Side-chain replacements in a minibinder against a pyridine nucleotide-disulfide oxidoreductase

The target is an Alteromonadales pyridine nucleotide-disulfide oxidoreductase, or possibly one domain of it: MEIISITDNYSVSGELNRNTIEKLANLGVGSLINVRPDGEEQGQMSSREYAAICQDFGLTYIHIPVTSGEYSDHIIAEFKLAIHGDLEQAKVHCVCRTGTRAVHLWALMNRASKTFEALNSLTTPKGYELIAIKEQFIHFCKKNR

The starting design is a 73-residue minibinder: QLSSLSREEAKELFRRVARRAAPYFDEDERKELAEVADASFDYWWENGRESSPVHHLLVKEFQKKEEAKEAAQ

Structure prediction before any mutation:
Amino acid sequence: MEIISITDNYSVSGELNRNTIEKLANLGVGSLINVRPDGEEQGQMSSREYAAICQDFGLTYIHIPVTSGEYSDHIIAEFKLAIHGDLEQAKVHCVCRTGTRAVHLWALMNRASKTFEALNSLTTPKGYELIAIKEQFIHFCKKNR
Amino acid sequence: QLSSLSREEAKELFRRVARRAAPYFDEDERKELAEVADASFDYWWENGRESSPVHHLLVKEFQKKEEAKEAAQ
Repeated sequence: MEIISITDNYSVSGELNRNTIEKLANLGVGSLINVRPDGEEQGQMSSREYAAICQDFGLTYIHIPVTSGEYSDHIIAEFKLAIHGDLEQAKVHCVCRTGTRAVHLWALMNRASKTFEALNSLTTPKGYELIAIKEQFIHFCKKNR
Repeated sequence: QLSSLSREEAKELFRRVARRAAPYFDEDERKELAEVADASFDYWWENGRESSPVHHLLVKEFQKKEEAKEAAQ
């Protein structure tokens, strides 16, 4: 399993196991956000399983289920609240099936501070292209103006 | 400890969390933030998940409120 750092304080991945979650805690990650809905694939790590493991290692666990490609104002705002509503928590890791939704949400929450092209240039070398959300990104930028 | 709060008390506590987070939202997002926070709270109240961001943030805010009360005594 590969942990991909997007910024010093935000990392993403696909599904984790117990050993990798322990590694996150040892690296100073304080919160794990799971954006994968339960039941997407047979045998996937459930939200309950993630919560139990996070509790064992002292990580805050948060579940914000997001269907791929279905990013609403509400979901983006909840995601921003989860990250910024706890001022004592600096480092966050976000999981879904592949990390793609986690990167998409990160890009969308940063739409006011960086252009689409700047964000895509940050994530593409890390294996995450943003082209699939370009129209949504433009839509949210125009809607919020 | 959250169970000691009425729905209205808990909702007002969550509104405090949203107001404190407001600087991380741009101006247009802030215009809708109160409505989004209320909707997120209402959903959590009806569905009751501990893994919700609402639950986590309420627990933290409630703890801060209780610590402030003890310090004032």

The site centres on a target helix that presents nonpolar surface at A77, L81 and G85 among the polar D73, H74, E78, K80 and H84. Around it lie a strand (T60 to I64), a loop (D86 to E88) and another helical segment (M109 to S113). The binder covers this surface with three helices and their connecting loops.

All structures and effects on binding here are computed estimates, presumably reasonable but never measured. Each variant is built on the running best and compared with it. Replaced residues belong to the binder, and the residues they contact belong to the target.

1. The first variant changes F to L at position 14, S to A at 40 and P to A at 53. F14 grazes L81, S40 hydrogen-bonds to H74 and E78, and P53 rests against I62, I64 and A82. The predicted effect is positive, and this becomes the running best. L14 packs against L81, A40 lacks the hydrogen bonds, and A53 keeps I64. Binder A21 and Y43 gain target H84 and H74, respectively. Closer packing may outweigh the lost bonds, though no single replacement can be credited.

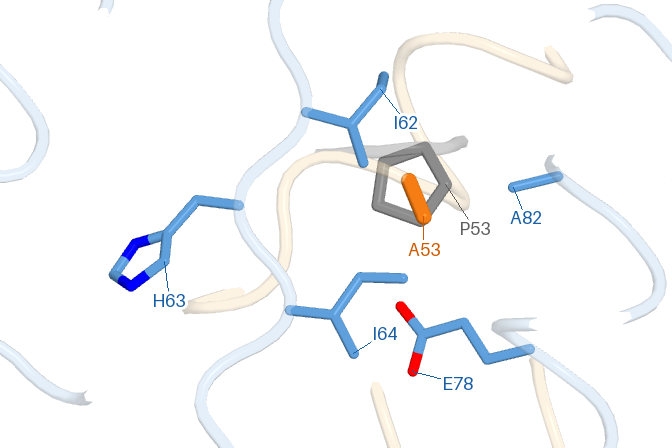
P to A at position 53, with the old side chain gray, the new one orange, and target I62, H63, I64, E78 and A82 blue. Throughout, dashed lines are the polar contacts of just the one model drawn; some don't hold up in repeat predictions, and the text doesn't count them.

2. This variant changes D to V at position 26, D to T at 28 and A to E at 39. D26 forms a salt bridge with R111 and touches A112, D28 brushes K143 and N144, and A39 brushes H74. The predicted effect is strongly negative. The binder shifts, V26 and E39 lack stable partners, and T28 only grazes A112. Removing the salt bridge may release the binder's loop.

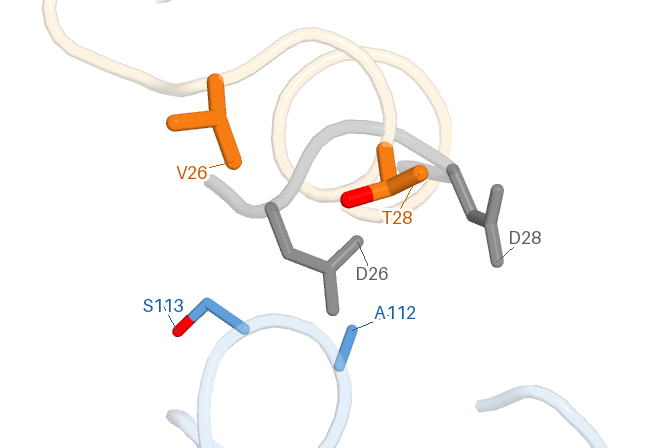
D to V at 26 and D to T at 28 near target A112 and S113, with the old binder overlaid on the new pose.

3. The replacements are A to S at position 40, S to T at 51 and A to S at 53. A40 lightly touches H74 and L81, S51 hydrogen-bonds to E78 and the H63 backbone, and A53 meets I64. The predicted effect is large and negative. The binder cannot be placed reliably, so no contacts explain the result.

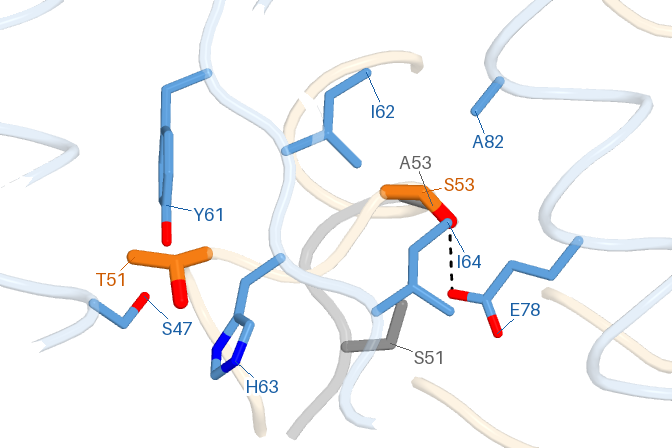
A to S at 53 and S to T at 51 near target H63, I64 and E78.

4. Next come R to Y at position 20, A to L at 53 and V to H at 54. R20 hydrogen-bonds to the G85 backbone, A53 contacts I64, and V54 lies against E78. The predicted effect is strongly negative, with no dependable binding geometry. Larger side chains at 53 and 54 may crowd the interface.

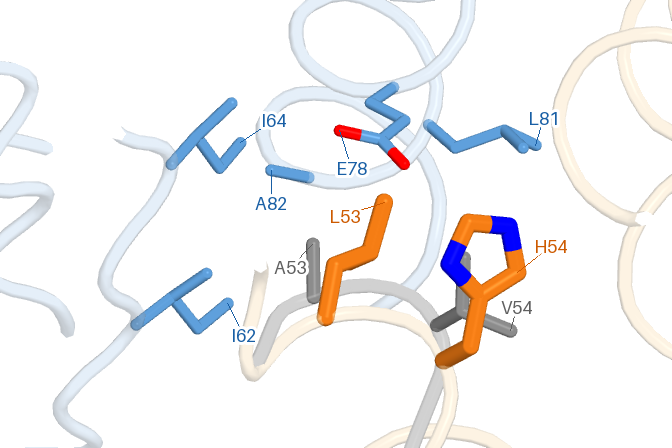
A to L at 53 and V to H at 54 near target I64 and E78.

5. Here the changes are V to I at position 17, A to L at 18 and E to P at 50. V17 sits against G85, A18 grazes L81, and E50 grazes H63 and P65. A large negative effect is predicted. L18 packs against L81, but I17 loosens from G85, P50 has no lasting contact, and binder A21 and Y43 lose their packing. Added bulk may unseat the binder's first helix.

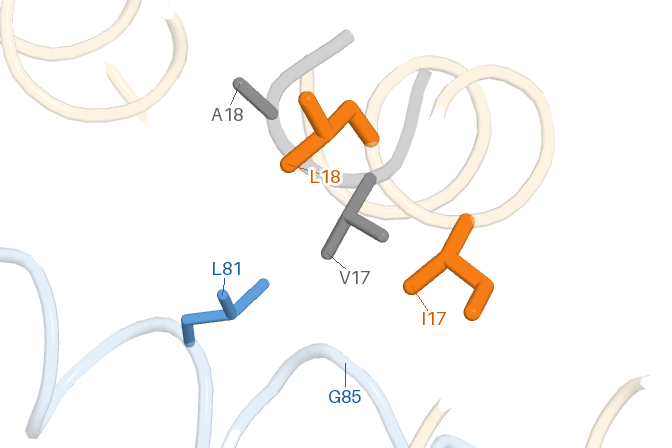
V to I at 17 and A to L at 18 near target L81 and G85.

6. This variant combines D to P at position 28, A to F at 39 and V to H at 54. D28 brushes K143 and N144, A39 brushes H74, and V54 contacts E78. The predicted effect is strongly negative, and the binder's placement is uncertain. Binder H54, shared with variant 4, is a suspect, although it is never tested alone.

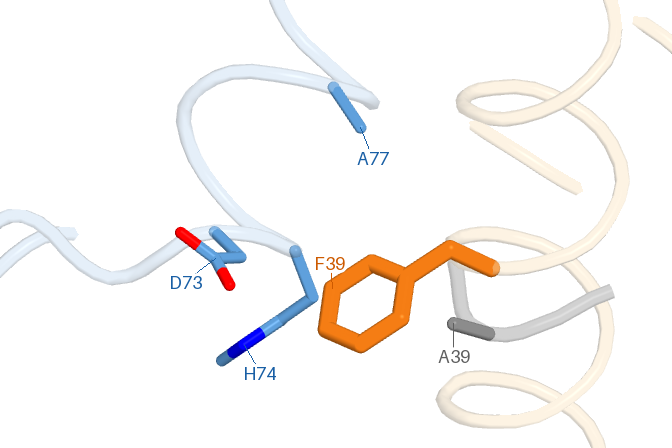
A to F at 39 near target D73, H74 and A77.

7. The replacements are Y to T at position 24, F to Q at 25 and S to N at 51. Y24 covers H84, F25 covers K80 and L81, and S51 bonds to H63 and E78. The predicted effect is negative. In a shifted pose, N51 meets Y61 and pairs backbones with H63, while T24 and Q25 lose steady contact. Smaller polar groups probably cannot reproduce the aromatic packing.

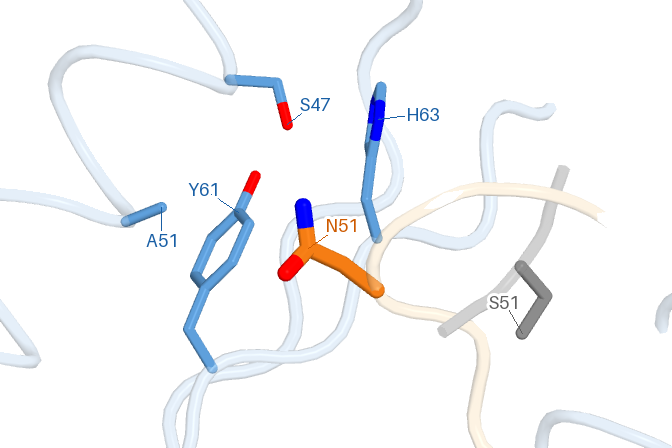
S to N at 51 near target Y61 and H63, with the old binder overlaid on the new pose.

8. A to N at position 18 accompanies E to L at 29 and A to S at 39. The alanines graze L81 and H74, respectively, and E29 forms salt bridges with K80 and R111. Together their predicted effect is strongly negative. The binder moves, and of the three only N18 keeps a light contact. Leucine cannot pair with the two positive charges, a likely part of the cost.

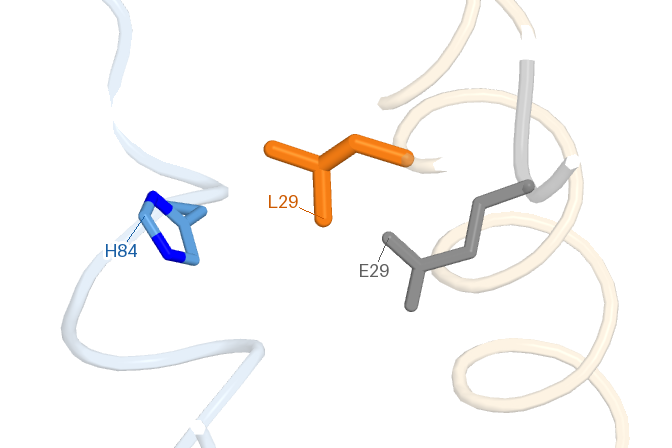
E to L at 29 near target H84, with the old binder overlaid on the new pose.

9. This variant changes A to R at position 18, A to L at 21 and F to E at 25. A18 grazes L81, A21 meets H84, and F25 covers K80 and L81. The predicted effect is large and negative. The pose changes, with L21 against G85 and L87, E25 brushing L87, and R18 unengaged. Extra bulk and charge may disrupt the close nonpolar fit.

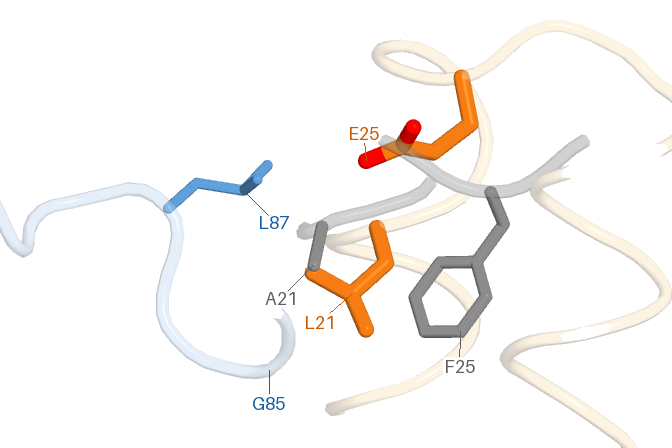
A to L at 21 and F to E at 25 near target G85 and L87, with the old binder overlaid on the new pose.

10. The changes are V to M at position 17, F to L at 25 and S to Y at 52. V17 contacts G85, F25 covers K80 and L81, and S52 hydrogen-bonds to the H63 backbone. A strongly negative effect is predicted. M17 retains G85 as the binder shifts, but L25 disengages and Y52 merely leans on H63. Both the lost ring at 25 and the lost strand bonds may contribute.

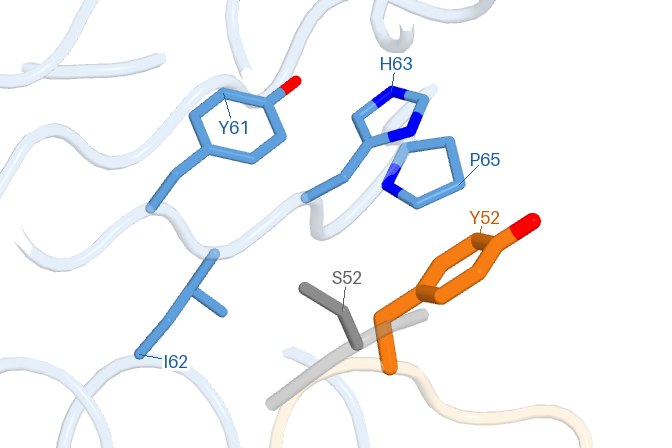
S to Y at 52 near target Y61, I62, H63 and P65.

11. This variant changes E to R at position 32, L to W at 33 and A to I at 39. E32 and L33 have no stable partners, and A39 brushes H74. The predicted effect is positive, and all three replacements enter the running best. I39 packs against D73, H74 and A77, whereas R32 only grazes N144 and W33 stays unengaged. Binder Y24 and F25 also gain contacts with target H84. The branched isoleucine plausibly covers surface that alanine cannot reach, but its contribution is not isolated.

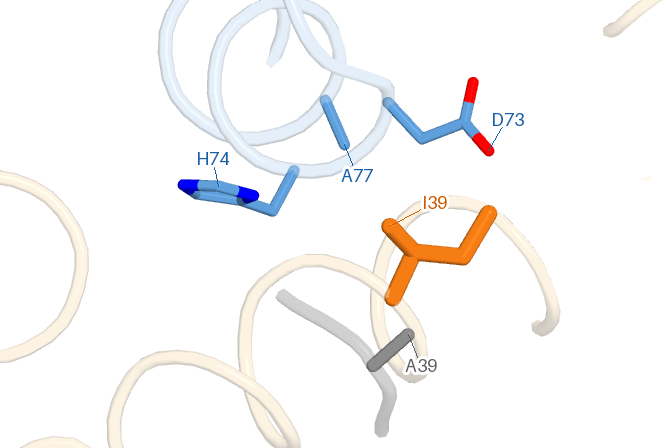
A to I at 39 near target D73, H74 and A77.

12. The replacements are I to V at position 39, A to L at 40 and Y to T at 43. I39 spans D73, H74 and A77, A40 now meets A77 and E78, and Y43 covers H74. The predicted effect is strongly negative. V39 keeps only H74, L40 meets H74 and E78, and T43 loses contact. The shorter side chains probably cover too little, while leucine may push the helices apart.

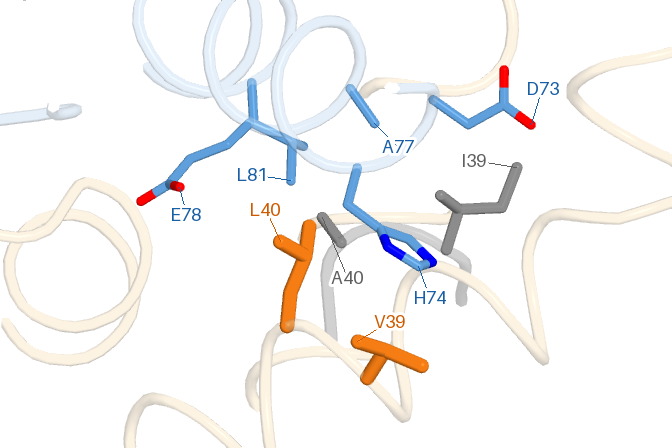
A to L at 40 and I to V at 39 near target D73, H74, A77 and E78.

13. Next come V to Y at position 36, S to D at 52 and K to Y at 60. V36 contacts A77, K80 and L81, S52 bonds to the H63 backbone, and K60 forms salt bridges with D86 and E88. The predicted effect is large and negative. Y36 loses L81 but bonds to R111, D52 only rests on H63, and Y60 bonds to E88. These new hydrogen bonds apparently cannot offset the lost salt bridges and strand bond.

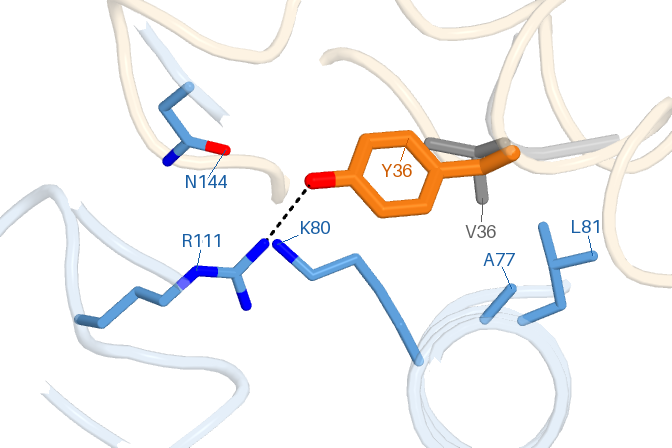
V to Y at 36 near target A77, K80, L81 and R111.

14. This variant combines A to L at position 18, E to K at 27 and Y to F at 43. A18 grazes L81, E27 grazes A112, and Y43 covers H74. Its predicted effect is strongly negative. F43 keeps H74, but L18 and K27 find no partners, and binder L14, V17 and A21 lose their former packing as the pose moves. Bulk at 18 may again displace the first helix.

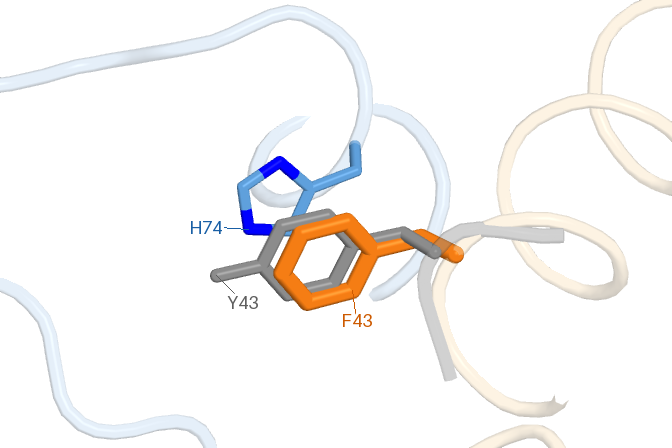
Y to F at 43 beside target H74.

15. The same residues, touching L81, A112 and H74, now change from A to T at position 18, E to Y at 27 and Y to Q at 43. A large negative effect is predicted. T18 and Q43 keep the old contacts, Y27 has none, and binder A21 and Y24 leave target H84. That loss may matter, but the local contacts do not explain it.

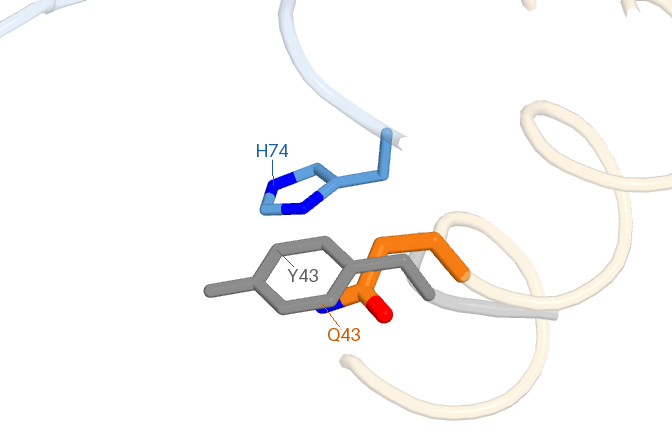
Y to Q at 43 beside target H74.

16. The changes are A to L at position 18, A to Q at 21 and A to P at 37. A18 and A37 brush L81, and A21 meets H84. The predicted effect is strongly negative. L18 packs against L81, and Q21 reaches L87 and bonds to the H84 backbone, yet binder Y24 and F25 lose target H84 and K80, respectively. Larger neighbours may displace these rings, and P37, now out of contact, may distort its helix.

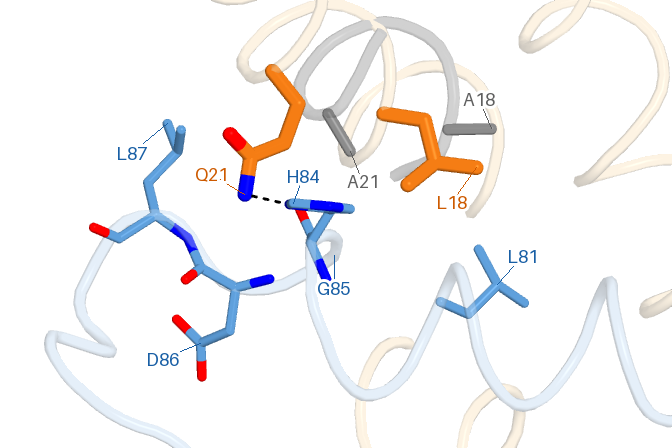
A to Q at 21 and A to L at 18 near target L81, H84 and L87.

17. This variant changes R to E at position 20, Y to K at 43 and L to V at 57. R20 lies against L87, Y43 against H74, and L57 against L81 and G85. The predicted effect is large and negative. No reliable complex emerges, so reduced packing across all three binder helices is only a possible explanation.

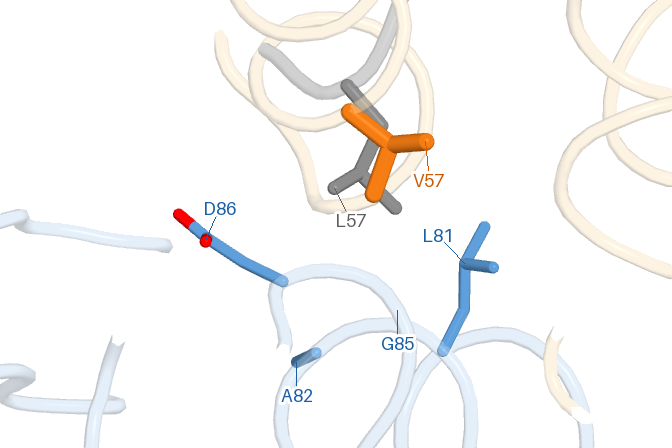
L to V at 57 near target L81, A82, G85 and D86.

The overall best is variant 11, which also carries the replacements of variant 1. Its interface is confidently modelled, and its predicted effect relative to the start is strongly positive.

Its sequence is: QLSSLSREEAKELLRRVARRAAPYFDEDERKRWAEVADIAFDYWWENGRESSAVHHLLVKEFQKKEEAKEAAQ

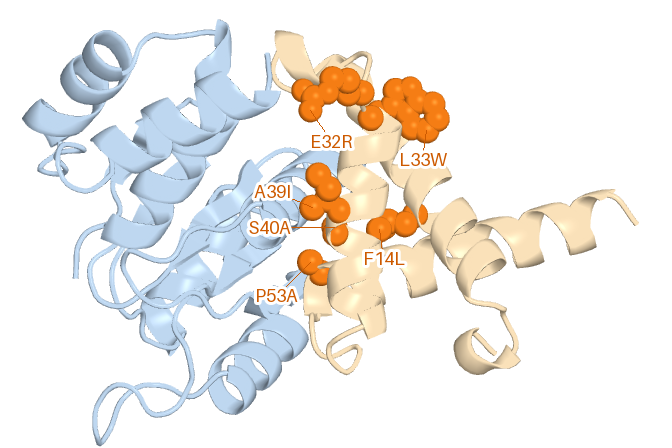
The final complex, with the target pale blue, the binder pale orange, and side chains that differ from the start as orange spheres.

The predictions favor a binder that fits closely along the target helix from D73 to G85. They favor aliphatic side chains at binder positions 14, 17, 36, 39, 54 and 57, aromatic rings at 24 and 25 beside target H84 and at 43 beside target H74, and small alanines at 18, 21, 40 and 53. Around this core they favor polar anchors on the binder: D26 beside target R111 to S113, E29 paired with target K80 and R111, K60 paired with target D86 and E88, and serines at 51 and 52 bonding to target E78 and the H63 backbone.

They disfavor enlarging those alanines, removing the rings or charge pairs, and placing histidine at 54. Because every variant combines three replacements, each preference for a single position remains an inference.